Substitutions in a minibinder against an Acb2/Tad1 hairpin domain-containing protein

The starting design is a helical minibinder of 92 residues that lays its first two helices against the helices of an Acb2/Tad1 hairpin domain-containing protein. All structures and changes in binding here come from computation, not measurement.

Target sequence: MTSTAPDNDLYAGLDERQRAELDRRCDYHPPADLATAERHARWRAAVKVLMAEAMRSLPPGRESSLVLTALDDALMYGNAAIARPPMPSARPAGH

Starting design: SKVDERDKKLVALMTDILLRKPRSSIKNILKVLAVVLKAVGIILRVVHEKSPKKSKNAQLSSKEAGLEVAKRRGSKEAIKFFEKAIAETKAQ

Here is the predicted structure of the unmutated complex.
Amino acid sequence: MTSTAPDNDLYAGLDERQRAELDRRCDYHPPADLATAERHARWRAAVKVLMAEAMRSLPPGRESSLVLTALDDALMYGNAAIARPPMPSARPAGH
Amino acid sequence: SKVDERDKKLVALMTDILLRKPRSSIKNILKVLAVVLKAVGIILRVVHEKSPKKSKNAQLSSKEAGLEVAKRRGSKEAIKFFEKAIAETKAQ
Repeated sequence: MTSTAPDNDLYAGLDERQRAELDRRCDYHPPADLATAERHARWRAAVKVLMAEAMRSLPPGRESSLVLTALDDALMYGNAAIARPPMPSARPAGH
Repeated sequence: SKVDERDKKLVALMTDILLRKPRSSIKNILKVLAVVLKAVGIILRVVHEKSPKKSKNAQLSSKEAGLEVAKRRGSKEAIKFFEKAIAETKAQ
């Protein structure tokens, strides 16, 4: 069975919108500028403060585990939201 | 309480970081804010376990702090998100 180059096989059957969304979700998005890198740092610091509060305030157990898991998610999803490029200009303005 | 005040400031700060321009899709931002409010809600319910009234009021204060930031940043979607969260807490 022939093997094709990964990039060509990867996009087979996807339309242009699907290909753009796949790239947006999966590709590395370095900070576009210093302000974006600073937003990542501030987000990490804010989550860290809230994790510390949870560790101080909650006894070990179910509630502590739920909060730390949620904050792990907030760290990951918040950094992804900061890193991903904005939707194409066809989207309504943020207000 | 000291936790109450820190949570208010954290919710406001985290909302401001996510709503600053340029920004990602508002849908993704609101999902993150929902996770933050879930975490804060658990903390406050445990911290104020013996006083449901204090727990409710602290949760409202945190959400109101986020709402104020949403208004300052002019995000209609975030305003609706926090208004809904406030209404749900008041109904409890």

On binder helix 1, Leu10, Met14, Ile17 and Leu18 cover a largely nonpolar stretch around target Trp43 and Leu50. Helix 2 runs from binder Val32, beside target Trp43 and Tyr77, to binder Val46, beside target Leu58 and Glu63. Binder Arg6 and Asp7 lie near target Glu53, and the loop between the helices brings binder Arg20 near target Arg42.

In trial 1, V3N with R6W ranks far lower than the starting design. Binder Val3 originally rests against target Glu53, while binder Arg6 forms a salt bridge with it. The variant cannot be placed reliably on the target. Losing the positive charge is a plausible cause, though the two substitutions are not separated.

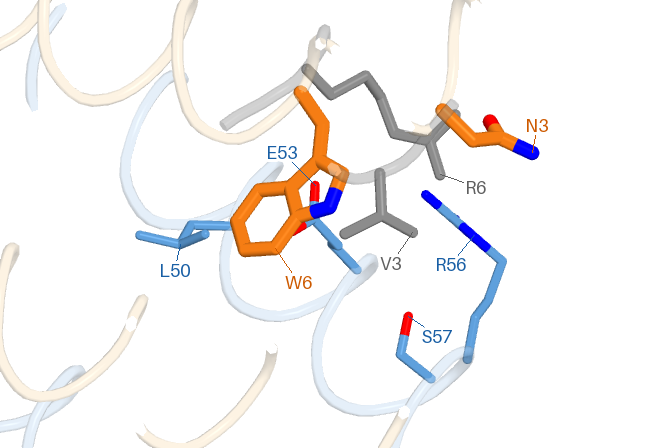
V3N and R6W are laid onto the earlier pose, with old side chains gray, new ones orange, and target Leu50, Glu53, Arg56 and Ser57 blue. Throughout, dashed lines are the polar contacts of just the one model drawn; the text goes by what most predictions agree on, which may be fewer bonds.

Trial 2 pairs S61R with S75N and is predicted to be very damaging. Neither binder serine, Ser61 in helix 3 or Ser75 in a loop, touches the target consistently, yet the variant has no well-defined binding mode. The contacts do not explain this result.

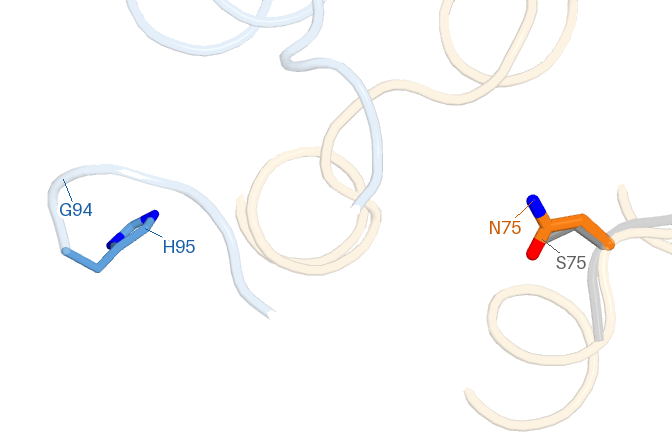
S75N is shown with target Gly94 and His95.

Trial 3, D7E, is expected to reduce affinity sharply. Binder Asp7 already sits close to the like charge of target Glu53. Glutamate keeps that charge on a longer side chain and may worsen the repulsion, although the modelled complex is too uncertain to show this.

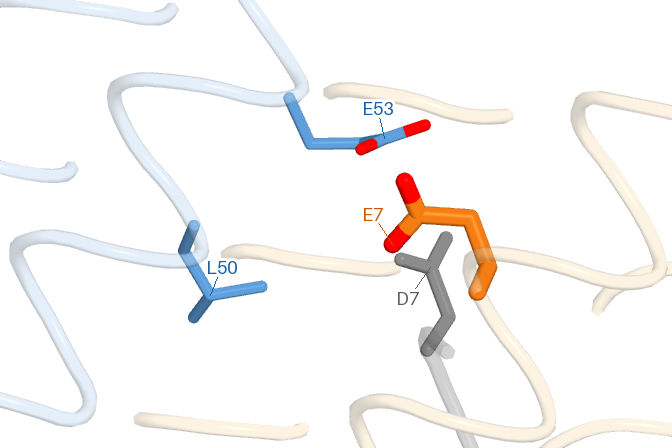
D7E is shown with target Leu50 and Glu53.

With V47M and S75H, trial 4 has lower predicted affinity. Binder Val47 in helix 2 only grazes target Ser57, whereas methionine settles against it, and binder position 75 still makes no lasting contact. Elsewhere, binder Lys31 gains contact with target Tyr77, but binder Val3 leaves target Glu53 and binder Arg20 approaches the like charge of target Arg39. These shifts may outweigh the added packing.

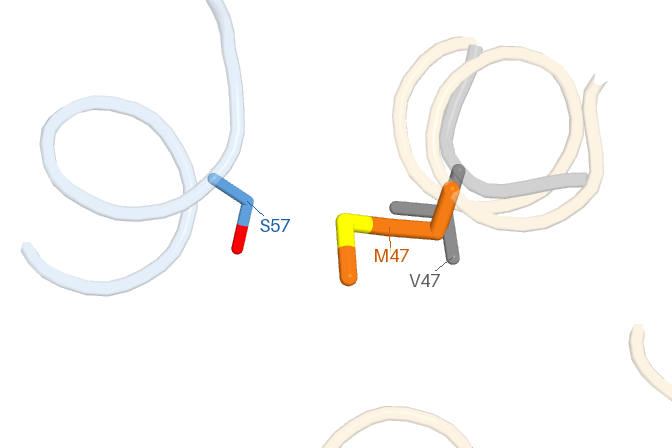
V47M appears beside target Ser57.

L10E, in trial 5, ranks far below the running best. Binder Leu10 lies against target Ala46, Val49 and Leu50, and with glutamate there no dependable pose emerges. Burying a carboxylate in this nonpolar patch would probably cost its hydration without supplying a partner.

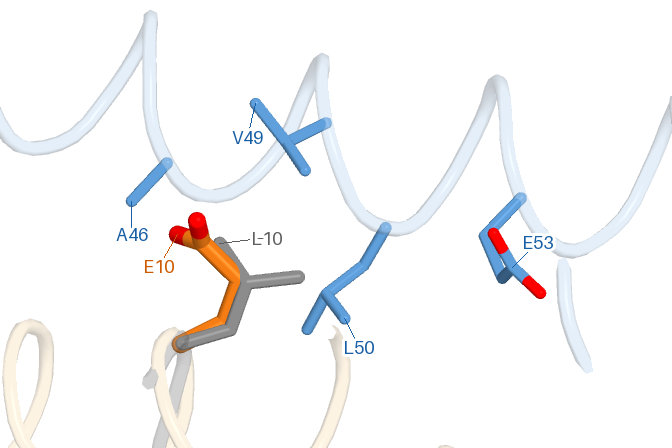
L10E is shown among target Ala46, Val49, Leu50 and Glu53.

Trial 6 makes V46M, and predicted affinity is much lower. Binder Val46 fits against target Leu58 and Glu63, while the methionine variant has no clear placement. The site may suit a short, branched side chain and lack room for a longer one.

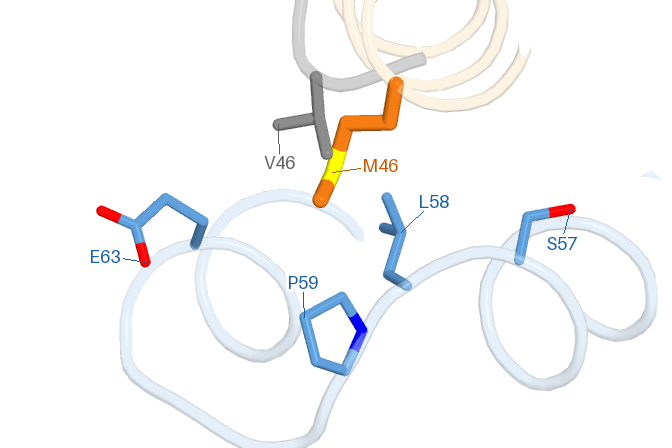
V46M is shown with target Ser57, Leu58, Pro59 and Glu63.

In trial 7, S24V together with A39H is predicted to be severely damaging. Binder Ser24 in the loop hydrogen-bonds to the backbone of target Ala81, and binder Ala39 in helix 2 sits against target Leu71. Valine has no hydroxyl and histidine may crowd the helices, but the variant's pose is uncertain and either substitution could be responsible.

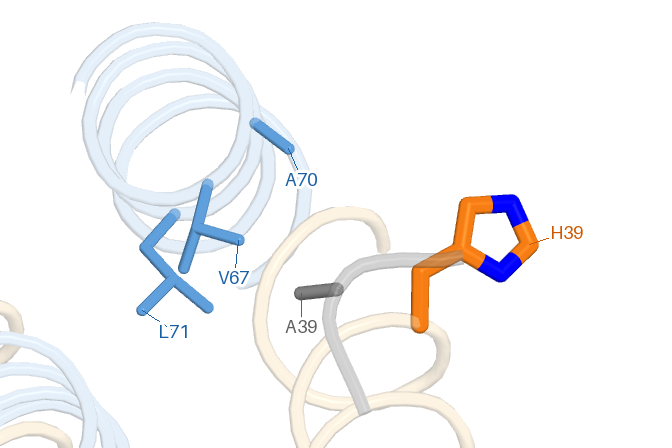
A39H is laid onto the earlier pose beside target Val67, Ala70 and Leu71.

Trial 8, M14I, ranks far lower. Binder Met14 reaches among target Trp43, Ala46, Val47 and Leu50, and the isoleucine variant finds no convincing fit. Both residues are hydrophobic, so shape is the likely issue: isoleucine is shorter, branches next to the backbone and cannot bend into a recess as methionine can.

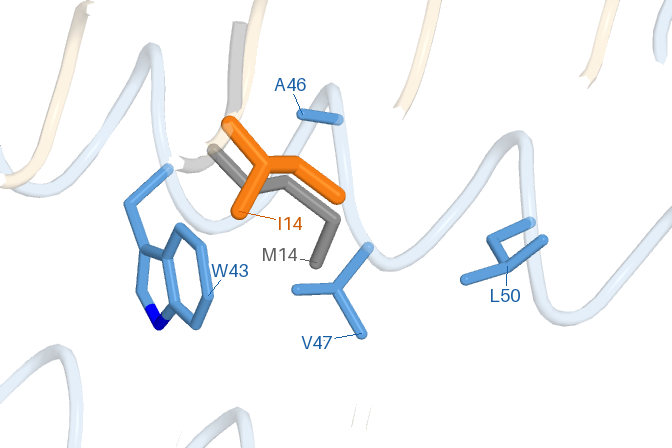
M14I is shown among target Trp43, Ala46, Val47 and Leu50.

Trial 9, D7L, is expected to enhance affinity greatly and becomes the running best. Where binder Asp7 put a negative charge beside target Glu53, leucine packs against that residue. Binder Leu18 also gains a backbone hydrogen bond to target Arg39, and binder Ile43 meets target Leu58. Read alongside D7E, this suggests that an acid is unwelcome here and that a nonpolar side chain relieves the repulsion. Leucine's greater tendency to form helices may also help.

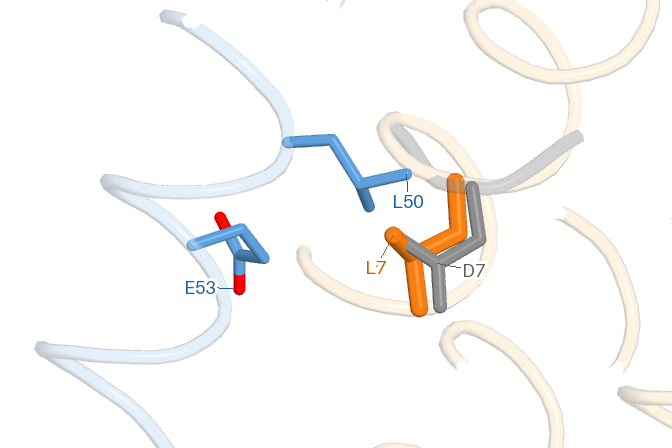
D7L is shown with target Leu50 and Glu53.

Trial 10 adds M14R and K21S to the D7L design and ranks far lower. Binder Met14 occupies the hydrophobic patch around target Trp43 and Val47, while binder Lys21 in the loop only brushes target Arg39. The new contacts cannot be read with confidence. A charge in the methionine's site is the likelier cause, although neither substitution is tested alone.

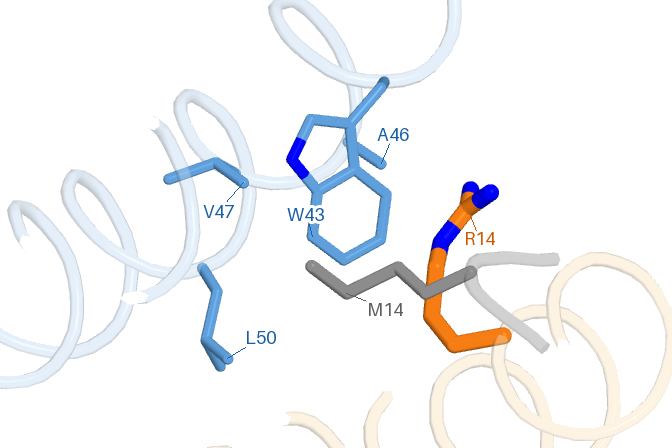
M14R appears with target Trp43, Ala46, Val47 and Leu50.

For I17V with V32M, in trial 11, predicted affinity is far lower. Binder Val17 keeps the backbone hydrogen bond to target Arg39 and the contact with target Trp43, but loses isoleucine's contact with target Arg42. Binder Met32 touches the same target residues as valine did: Trp43, Ala74, Tyr77 and Gly78. The cost could come from lost packing at the first site, extra bulk at the second, or both.

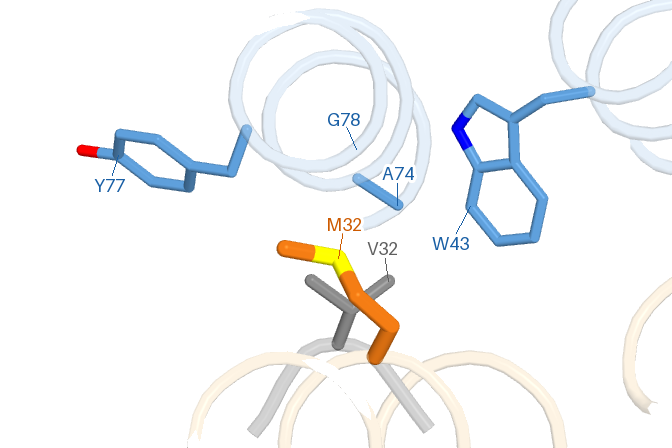
V32M is shown among target Trp43, Ala74, Tyr77 and Gly78.

K21D, in trial 12, is predicted to be tolerated, ranking about level with the running best. Binder Lys21 hardly reaches target Arg39, whereas aspartate forms a salt bridge with it, and binder Ser24 gains a hydrogen bond to the same arginine. The cost of shedding water and ordering the loop may offset these bonds. The substitution is not carried forward.

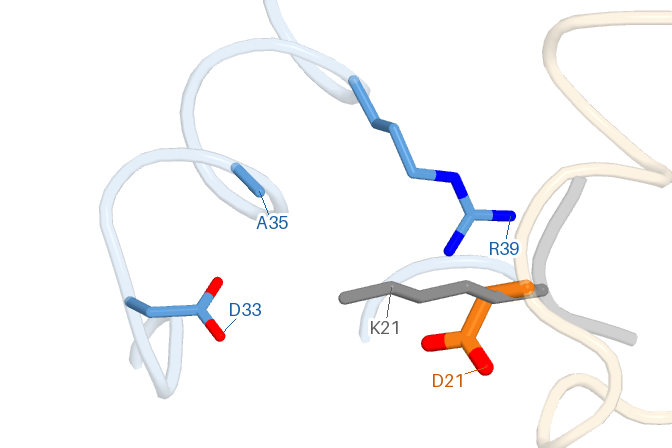
K21D is shown with target Asp33, Ala35 and Arg39.

Trial 13, R6H, is expected to reduce affinity greatly. Binder Arg6 forms a salt bridge with target Glu53 despite lying near target Arg56. Histidine touches the same glutamate and hydrogen-bonds to it, but is mostly uncharged. Binder Leu10 also loses target Ala46, while binder Ile43 gains target Val67. The charge pairing seems to matter more than the nearby repulsion, which also fits the result with R6W.

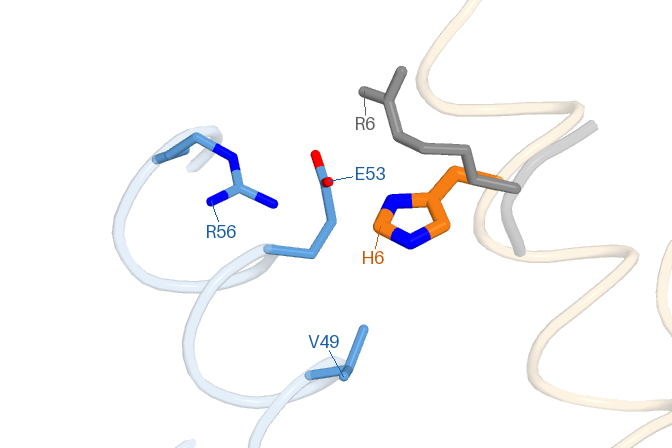
R6H appears beside target Val49, Glu53 and Arg56.

Trial 14 combines R20E with V35N and ranks higher, so both join D7L in the running best. Binder Arg20 faced the like charge of target Arg42. Glutamate forms a salt bridge there, and also lies against target Arg39 with a backbone hydrogen bond to it. Binder Asn35 touches target Ala70 as valine did. Elsewhere, binder Lys31 gains target Tyr77 and binder Leu10 loses target Ala46. The charge reversal is the more evident explanation, but its share is not isolated.

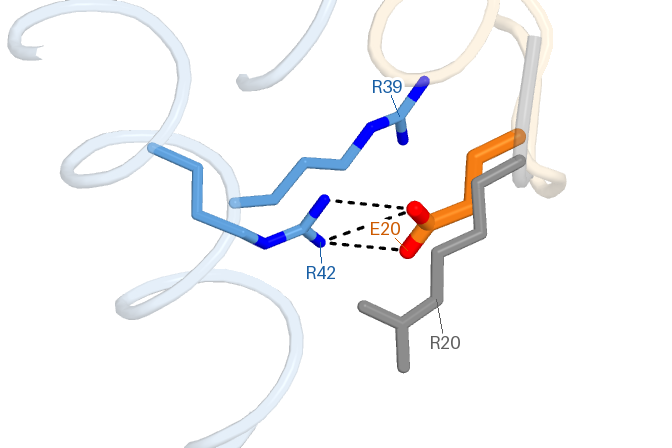
R20E is shown with target Arg39 and Arg42.

In trial 15, S24G leaves predicted affinity about the same. In the running best, binder Ser24 hydrogen-bonds to the backbones of target Ala81 and Met87 and rests on target Arg84. Glycine only skims target Ala81 and Pro86, and binder Lys31 parts from target Tyr77. These loop contacts apparently contribute little overall, and the design keeps serine.

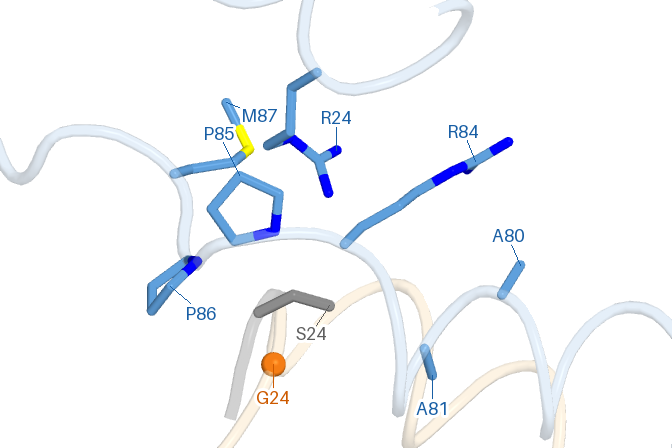
S24G is shown with target residues including Ala81, Arg84, Pro86 and Met87.

Trial 16, E20R with A39I, ranks far lower and yields no trustworthy pose. It returns a positive charge to the binder position that paired with target Arg42, and enlarges the binder alanine that meets target Leu71. Renewed repulsion and crowding are both plausible. Crowding would also fit A39H, but neither replacement of this alanine is made alone.

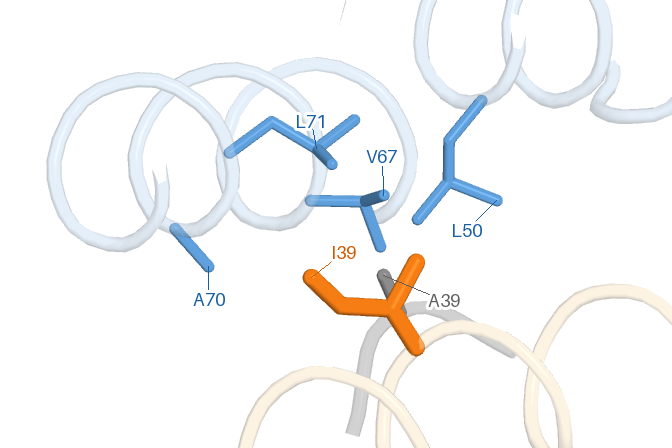
A39I appears among target Leu50, Val67, Ala70 and Leu71.

V32A, in trial 17, is predicted to be advantageous and is carried forward. Binder Val32 touched target Trp43, Ala74, Tyr77 and Gly78, and alanine keeps only the aromatic partners. Along helix 2, however, binder Asn28, Asn35 and Lys38 gain contacts with target Ala81, Ala74 and Ala70, respectively. A smaller side chain may let the helix settle closer, a reading consistent with the lower rank of the variant containing V32M.

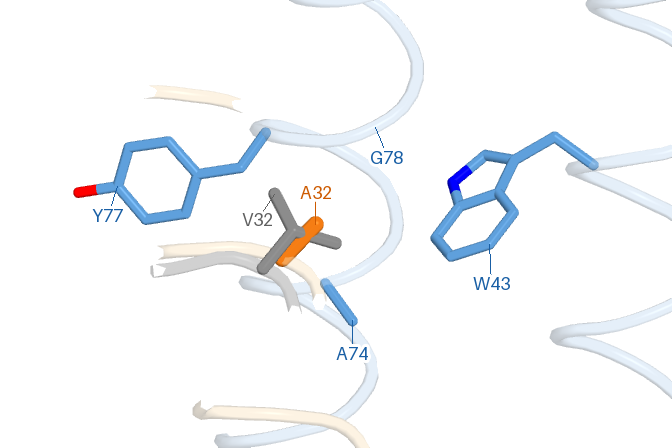
V32A is shown among target Trp43, Ala74, Tyr77 and Gly78.

The best design overall carries D7L, R20E, V32A and V35N. It ranks far higher than the start, and its interface is predicted with confidence.

Final design: SKVDERLKKLVALMTDILLEKPRSSIKNILKALANVLKAVGIILRVVHEKSPKKSKNAQLSSKEAGLEVAKRRGSKEAIKFFEKAIAETKAQ

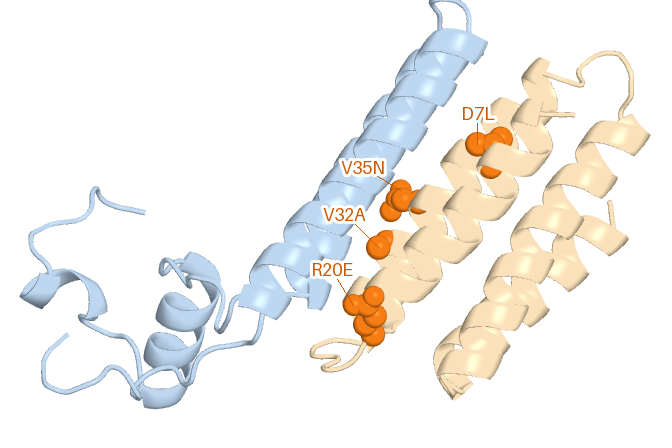
The whole final complex shows the target in pale blue and the binder in pale orange, with side chains that differ from the start as orange spheres.

Against this target, the predictions favor a closely fitted nonpolar core flanked by complementary charges. On binder helix 1, they favor leucine at position 10 and flexible, unbranched methionine at 14 over the target surface from Trp43 to Leu50, with binder Ile17 and Leu18 alongside. Near target Glu53, they favor arginine at binder position 6 and leucine over either acid at 7. Binder Leu7 has no steady contact in the final model, so removing the charge may matter more than its packing. In the loop, the preferred design has binder Glu20 paired with target Arg39 and Arg42, a substitution assessed only together with V35N. Binder positions 21 and 24 appear more permissive.

On binder helix 2, the predictions favor compact side chains: alanine at 32 against target Trp43 and Tyr77, valine at 46 against target Leu58 and Glu63, and, less certainly, alanine at 39 against target Leu71. They argue against charges in the hydrophobic core, an acid beside target Glu53, loss of the binder's Arg6 salt bridge, and added bulk where helix 2 lies close to the target.